Nanobody variants against an ArsR family regulator

The nanobody covered a largely helical surface on an ArsR family transcriptional regulator from Campylobacterales, where nonpolar side chains lay beside a short loop and a fringe of charged residues. Every structure and outcome described here was computed, and none rests on a binding measurement.

Target sequence: MDINEKVLLLAILKKESNETLNDIVLKLEDTGLFSLKEGKKLLKKLKAEQFISDSFLTLKGEAIAKNVEQEFKI

Starting nanobody: QVQLVESGGGLVQPGGSLRLSCAASGFTFSYSVMTWVRQAPGKGPEWIADIQLAGTTRRDDSTKGRFTISRDNAKNTLYLQMTSLKPEDTALYYCTAREIDPLWFRSSGIYRGPGTQVTVSS

Predicted starting complex, target first:
């Protein structure tokens, strides 16, 4: 799993209830992590790999995102 | 202490090639968007290319076919391969880094090196 996928999953884990997945992609684009096109492509990949379902993390996606948070801790 | 140190510049004939390096220390290189910028005498800075955390690159159209940016995270080093050099490529070339905080999705620092001179002349 590359760094962009890890950051995207973590950002979805931490998203606020009023934010959409597209809002998260736009937020990450603003940081310079990836382009809008790349972010949308990554969302599609994560949905196909069953980390995301119906705009929410699956149990699998949540477990990975929590592990990613520990990896990135300062 | 954050450091960016460029090397590989020098005098080269038109049509020649150079490989610039930017050695980084004191910050998390792998969490940084890295950029090459050049500045010719009497001109403002000119963005050349950047490379994102996952290795996706963007390049200015004017040098797109001649200059290639790359990175080696194991060595904390950024590269610029330059080919088909022209006199108008004469400039100070420097790298910049924008460090990303992956926990809070924000820039945590912006750093700039002193640069390496590239001179293209007959």
């Amino acid at each position: 799993m590359d760094i962009n996928e890890k950051v995207l999953l973590l950002a979805i884990l931490k998203k606020e209830s009023n934010e959409t997945l597209n809002d998260i992609v736009l937020k990450l684009e603003d940081t310079g992590l990836f382009s809008l096109k790349e972010g949308k492509k990554l969302l599609k990949k994560l949905k196909a790999e069953q980390f995301i379902s119906d705009s929410f993390l699956t149990l699998k996606g949540e477990a990975i995102a929590k592990n990613v948070e520990q990896e990135f801790k300062i | 202490q954050v450091q960016l140190v460029e090397s590989g510049g020098g005098l080269v004939q038109p049509g020649g090639s150079l490989r610039l390096s930017c050695a980084a220390s004191g910050f998390t290189f792998s969490y940084s968007v890295m950029t090459w910028v050049r500045q010719a005498p009497g001109k403002g800075p000119e963005w050349i290319a950047d490379i994102q955390l996952a290795g996706t690159t963007r390049r200015d159209d004017s040098t797109k076919g001649r200059f290639t940016i790359s990175r080696d995270n194991a060595k904390n080093t950024l590269y610029l391969q330059m080919t088909s050099l022209k006199p108008e490529d004469t400039a100070l070339y420097y790298c910049t880094a924008r460090e990303i905080d992956p926990l809070w999705f924000r820039s945590s620092g912006i750093y700039r090196g002193p640069g390496t001179q590239v001179t293209v002349s007959s």

Residues are numbered sequentially along each chain, not by an antibody scheme. Each step was made on the best design so far, the working design, and compared with it. Replacements were carried forward only where stated.

1. Gln52→Asn shortened a CDR2 side chain that only grazed target residues Gly32 to Ser35 and Glu38. The modeled complex suggested tighter binding than in the starting design, and the replacement was kept. Asn52 hydrogen-bonded to the target's Leu33 backbone and to Glu38, probably because the shorter chain placed its amide better.

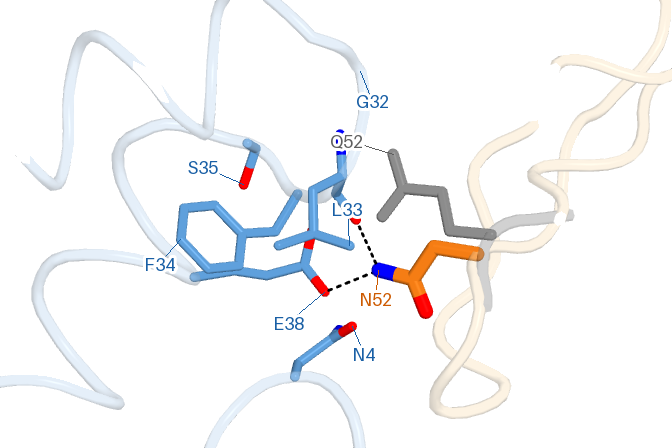
Gln52→Asn, with the old side chain gray, the new one orange, and target residues including Leu33 and Glu38 blue. Each close-up shows one of several predicted models, with close polar atoms joined by dashes; the text follows the consensus of the predictions, so the two can differ.

2. Val33→Phe put a ring in CDR1, where valine had brushed the target's Gly32 and Leu33. This seemed to hurt predicted binding. The phenylalanine made only glancing contact with Gly32, which suggested that the target loop offered no pocket for it.

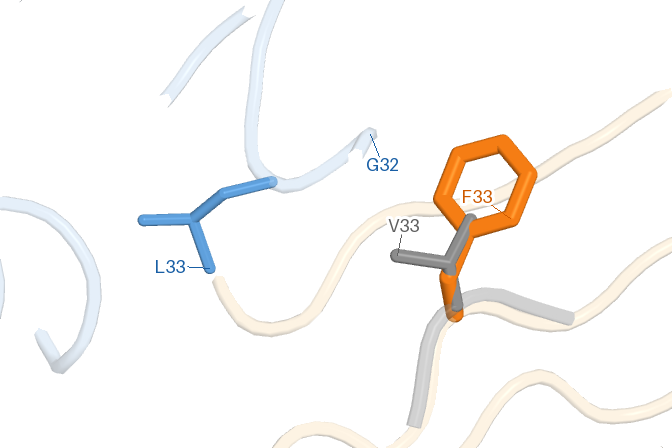
Val33→Phe beside target Gly32 and Leu33.

3. Tyr31→Leu and Arg98→His came together. The CDR1 tyrosine had rested against target Ile3 and Phe72, while the CDR3 arginine just reached target Thr31. Compared with the working design, the variant showed a large loss of predicted affinity. It could not be placed reliably on the target, and the effects of the replacements could not be separated.

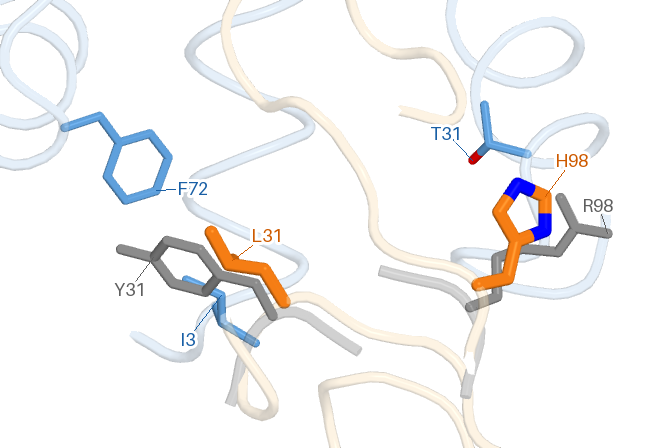
Tyr31→Leu and Arg98→His with target Ile3, Thr31 and Phe72.

4. Ser107→Val changed a CDR3 residue that had no lasting contact with the target. Grafting it onto the working design greatly improved the predicted grip, and it was carried forward. Val107 lay against target Thr31, and the binder's Arg98 gained a hydrogen bond to that residue's backbone. The valine probably supplied a nonpolar partner for the threonine and helped settle CDR3.

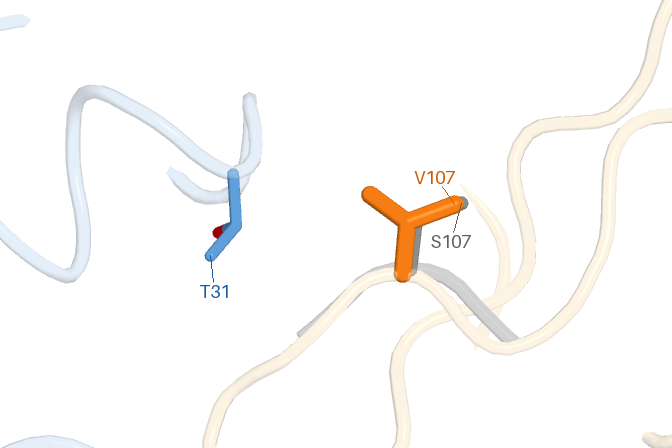
Ser107→Val next to target Thr31.

5. Phe105→Gly removed a CDR3 ring that had nestled among target Val7, Leu10, Ala11, Lys14 and Leu28. For predicted binding, this was about neutral, and the phenylalanine stayed. Glycine only skimmed target Val7, Leu28 and Thr31, and the binder's Ile100 lost its packing against Thr31. The contacts did not explain why losing so much cost so little.

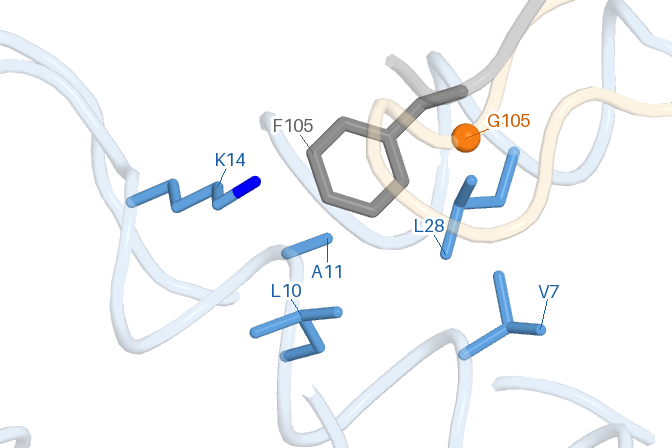
Phe105→Gly among target Val7, Leu10, Ala11, Lys14 and Leu28.

6. Leu103→Val altered a CDR3 residue that leaned on target Phe72 and Lys73 and hydrogen-bonded through its backbone to target Lys14. Modeling suggested much looser binding and gave no dependable arrangement of the complex. Valine is shorter and branches nearer the main chain, so it may have fallen short of those partners or disturbed the backbone bond.

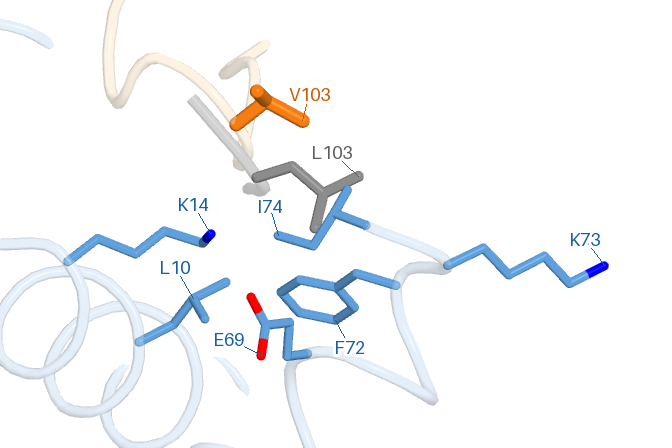
Leu103→Val near target Lys14, Phe72 and Lys73.

7. Phe105→Leu exchanged the ring lying on target Val7, Leu10, Ala11, Lys14 and Leu28 for a smaller aliphatic group. It appeared to hurt predicted binding badly. Leucine retained packing only with Ala11 and Leu28. Lost contact was an inadequate explanation, however, since glycine had given up more with little effect.

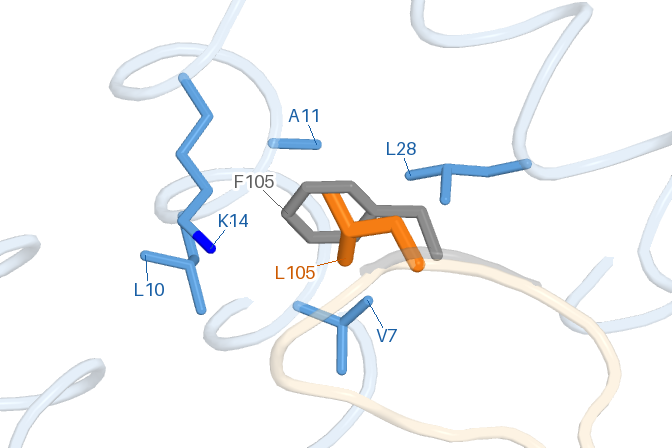
Phe105→Leu with target Val7, Leu10, Ala11, Lys14 and Leu28.

8. Leu53→Val trimmed the CDR2 side chain that bridged target Ile3 and Leu33. Relative to the working design, computed affinity fell sharply. Val53 reached Leu33 but not Ile3. The binder's Asn52 also lost its bond to the Leu33 backbone, and its Ala54 came away from target Asp2 and Asn4, although its Val33 gained packing against target Gly32. Leucine's length probably helped seat CDR2 as a whole.

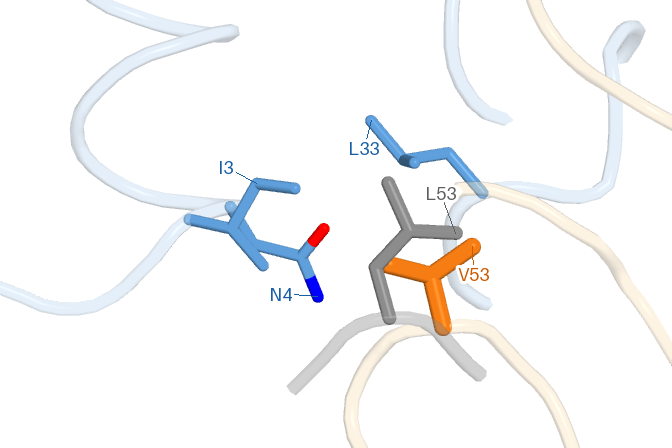
Leu53→Val beside target Ile3, Asn4 and Leu33.

9. Ala54→Ser added a hydroxyl to a CDR2 residue that sat against target Asp2 and Asn4. Introducing it left the predicted grip essentially unchanged, and alanine was retained. Ser54 hydrogen-bonded to Asp2 and Asn4, including the latter's backbone, and still packed against Asn4. The new bonds may only have repaid the cost of taking water from these polar groups.

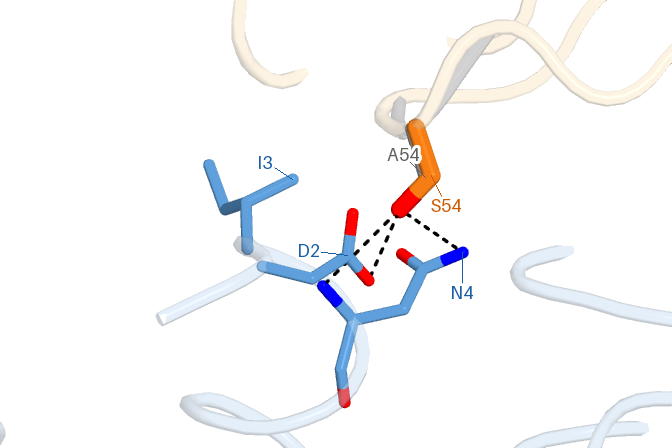
Ala54→Ser with target Asp2, Ile3 and Asn4.

10. Pro102→Phe enlarged a CDR3 residue that touched target Phe72. For binding, the replacement was predicted to be harmful. The ring reached target Val7 as well as Phe72, and binder Val33, Arg98 and Ile100 gained contacts with target Gly32, Asp30 and Leu33, respectively. But the binder's Leu103 lost its hold on Lys14, Phe72 and Lys73, so the bulky ring may have displaced a more valuable neighbor.

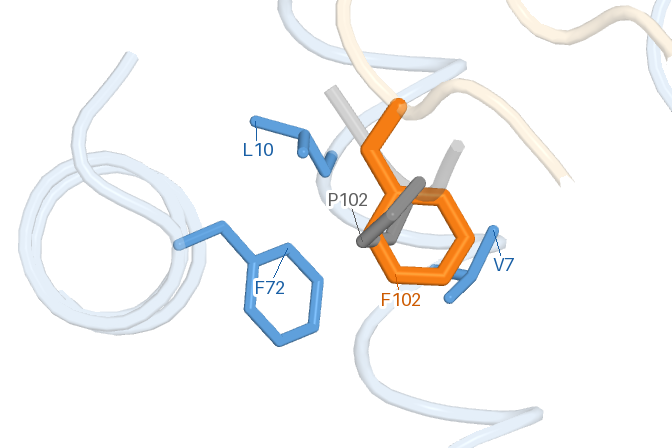
Pro102→Phe near target Val7, Leu10 and Phe72.

11. Ala54→Tyr put a large aromatic group where a methyl had met target Asp2 and Asn4. The modeling pointed to far weaker binding than in the working design, with no trustworthy pose. Since serine had been tolerated, crowding against the start of the target chain was a likely cause.

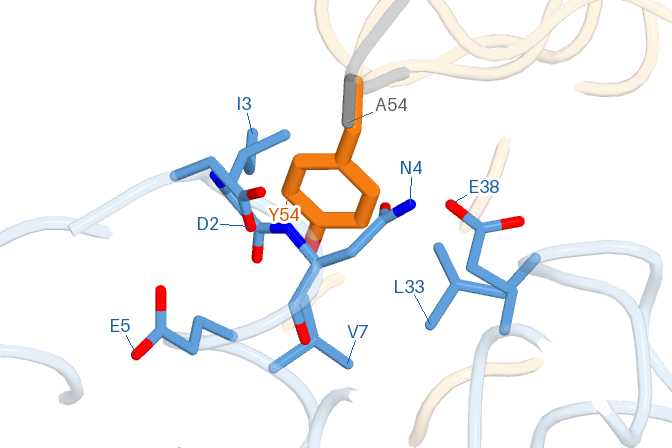
Ala54→Tyr laid onto the earlier design's pose, with target residues including Asp2, Ile3 and Asn4.

12. Arg98→Tyr replaced the arginine that hydrogen-bonded to the backbone of target Thr31. This seemed very damaging to predicted binding, and the nanobody's position became uncertain. A stiff ring presumably could not mimic the way arginine's long, flexible chain presents hydrogen-bond donors to backbone carbonyls.

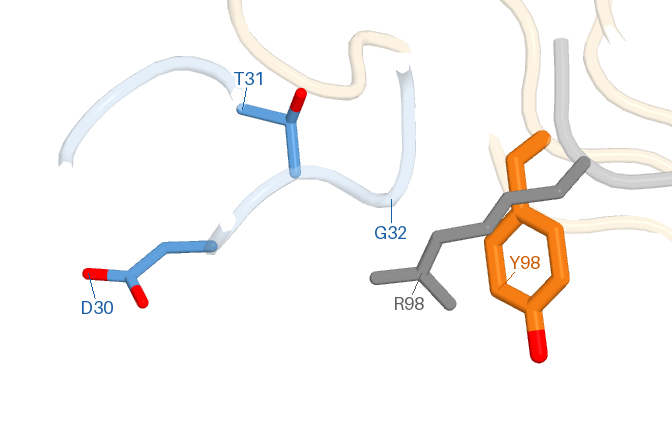
Arg98→Tyr beside target Asp30, Thr31 and Gly32.

13. Thr56→Ser and Val107→Ile were made together. Thr56, in CDR2, had both packed against and hydrogen-bonded to target Glu38, while Val107 lay on target Thr31. Against the working design, the variant showed a loss of predicted affinity. Ser56 kept the bond without the packing, Ile107 still met Thr31, and the binder's Ile100 shifted from Thr31 to target Leu33. Either the missing methyl at 56 or the added bulk at 107 could have been responsible.

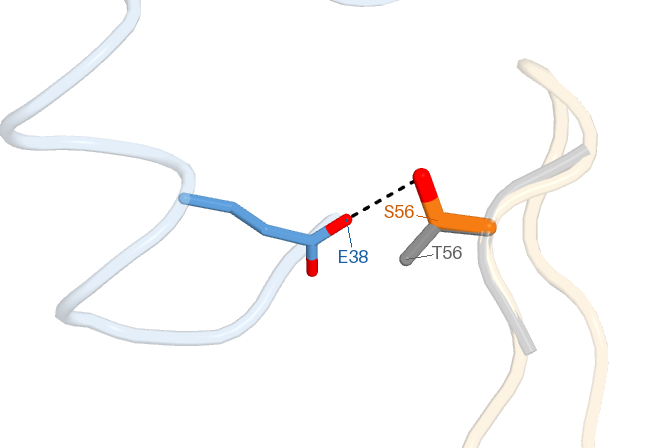
Thr56→Ser next to target Glu38.

14. Tyr31→Gly and Phe105→Thr removed the ring on target Ile3 and Phe72 and the ring on target Val7, Leu10, Ala11, Lys14 and Leu28. Building both into the working design greatly loosened its predicted grip, and no credible complex emerged. Tyr31 had also been replaced in step 3, which hinted at a role for it, but neither step isolated that position.

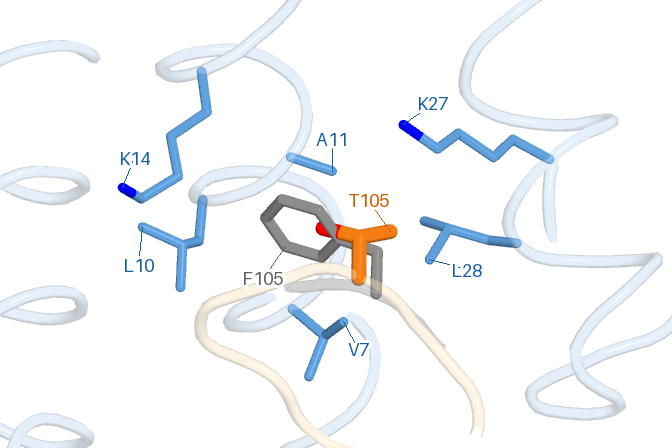
Phe105→Thr among target Val7, Leu10, Ala11, Lys14, Lys27 and Leu28.

15. Asn52→Thr and Pro102→Leu changed the residue bonded to target Glu38 and the Leu33 backbone, along with the proline resting on target Phe72. For predicted binding, the pair was beneficial, and both were kept. Thr52 only brushed target Gly32 and Leu33, whereas Leu102 packed against Val7 and Phe72. Binder Val33, Arg98 and Ile100 gained the same contacts as in step 10, this time with Leu103 undisturbed. Meanwhile, binder Tyr31 lost target Ile3, and binder Ala54 lost Asp2 and Asn4. Leucine may have fitted where phenylalanine was too large, offsetting the bonds lost at 52, but neither replacement could be credited alone.

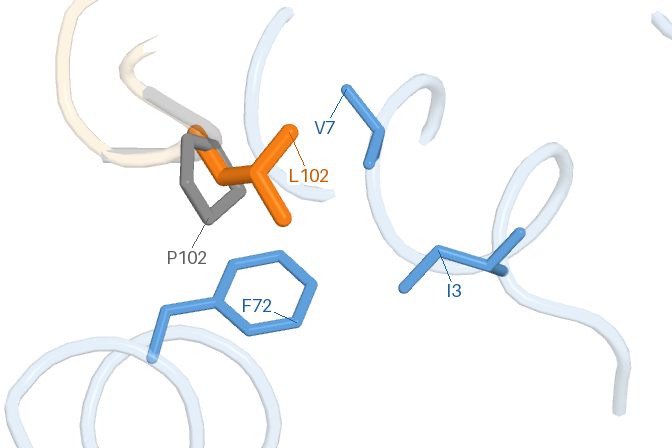
Pro102→Leu with target Ile3, Val7 and Phe72.

16. Val107→Arg placed a long, charged side chain where valine had met target Thr31. The calculation suggested much looser binding than in the working design and yielded no reliable placement. Arginine was probably too large, or too costly to strip of water, for this close contact.

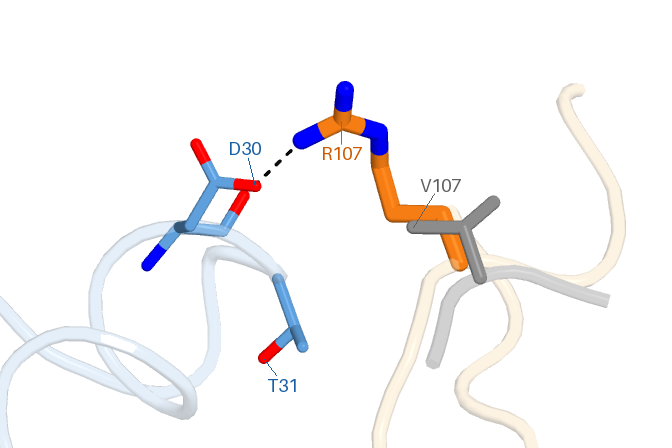
Val107→Arg near target Asp30 and Thr31.

The best design overall came from step 15. It differed from the start by Gln52→Thr, Pro102→Leu and Ser107→Val, ranked far above it in predicted binding, and had a confidently modeled interface.

Final nanobody: QVQLVESGGGLVQPGGSLRLSCAASGFTFSYSVMTWVRQAPGKGPEWIADITLAGTTRRDDSTKGRFTISRDNAKNTLYLQMTSLKPEDTALYYCTAREIDLLWFRVSGIYRGPGTQVTVSS

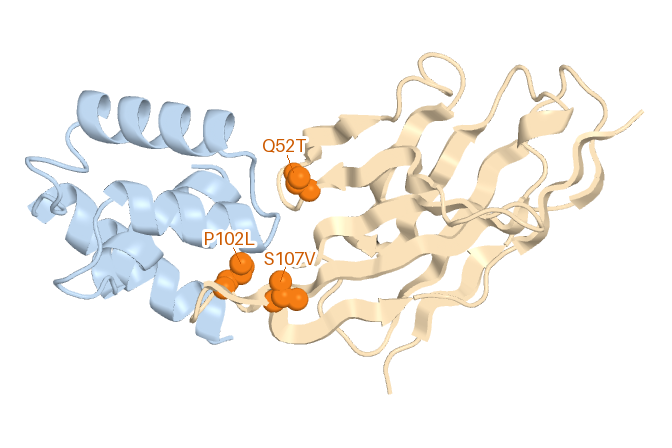
The whole final complex, with the target pale blue, the binder pale orange, and side chains that differ from the start as orange spheres.

The predictions favored a binder whose CDR3 laid nonpolar side chains across the target's helices. In the final model, Leu102 covered target Val7 and Phe72, Leu103 engaged Lys14, Phe72 and Lys73, and Trp104 leaned on Lys14. Around target Thr31, where binder Ile100 also packed, the preference was for a compact valine at 107 and for arginine at 98, bonded to the Asp30 and Thr31 backbone. Binder Phe105 covered a broad patch, but its role remained unclear, since glycine was tolerated and leucine was not.

Outside CDR3, the predictions favored leucine's reach at 53, a small residue at 54, and valine over phenylalanine at 33. Tyr31, lying on target Phe72, seemed worth retaining, though it was never changed alone. At 52, asparagine outranked glutamine, while threonine was seen only alongside Leu102. The predictions argued against aromatic bulk at 33, 54, 98 and 102, shortening Leu53 or Leu103, and arginine at 107. They also gave little reason to add a contact at the cost of dislodging a well-placed neighbor.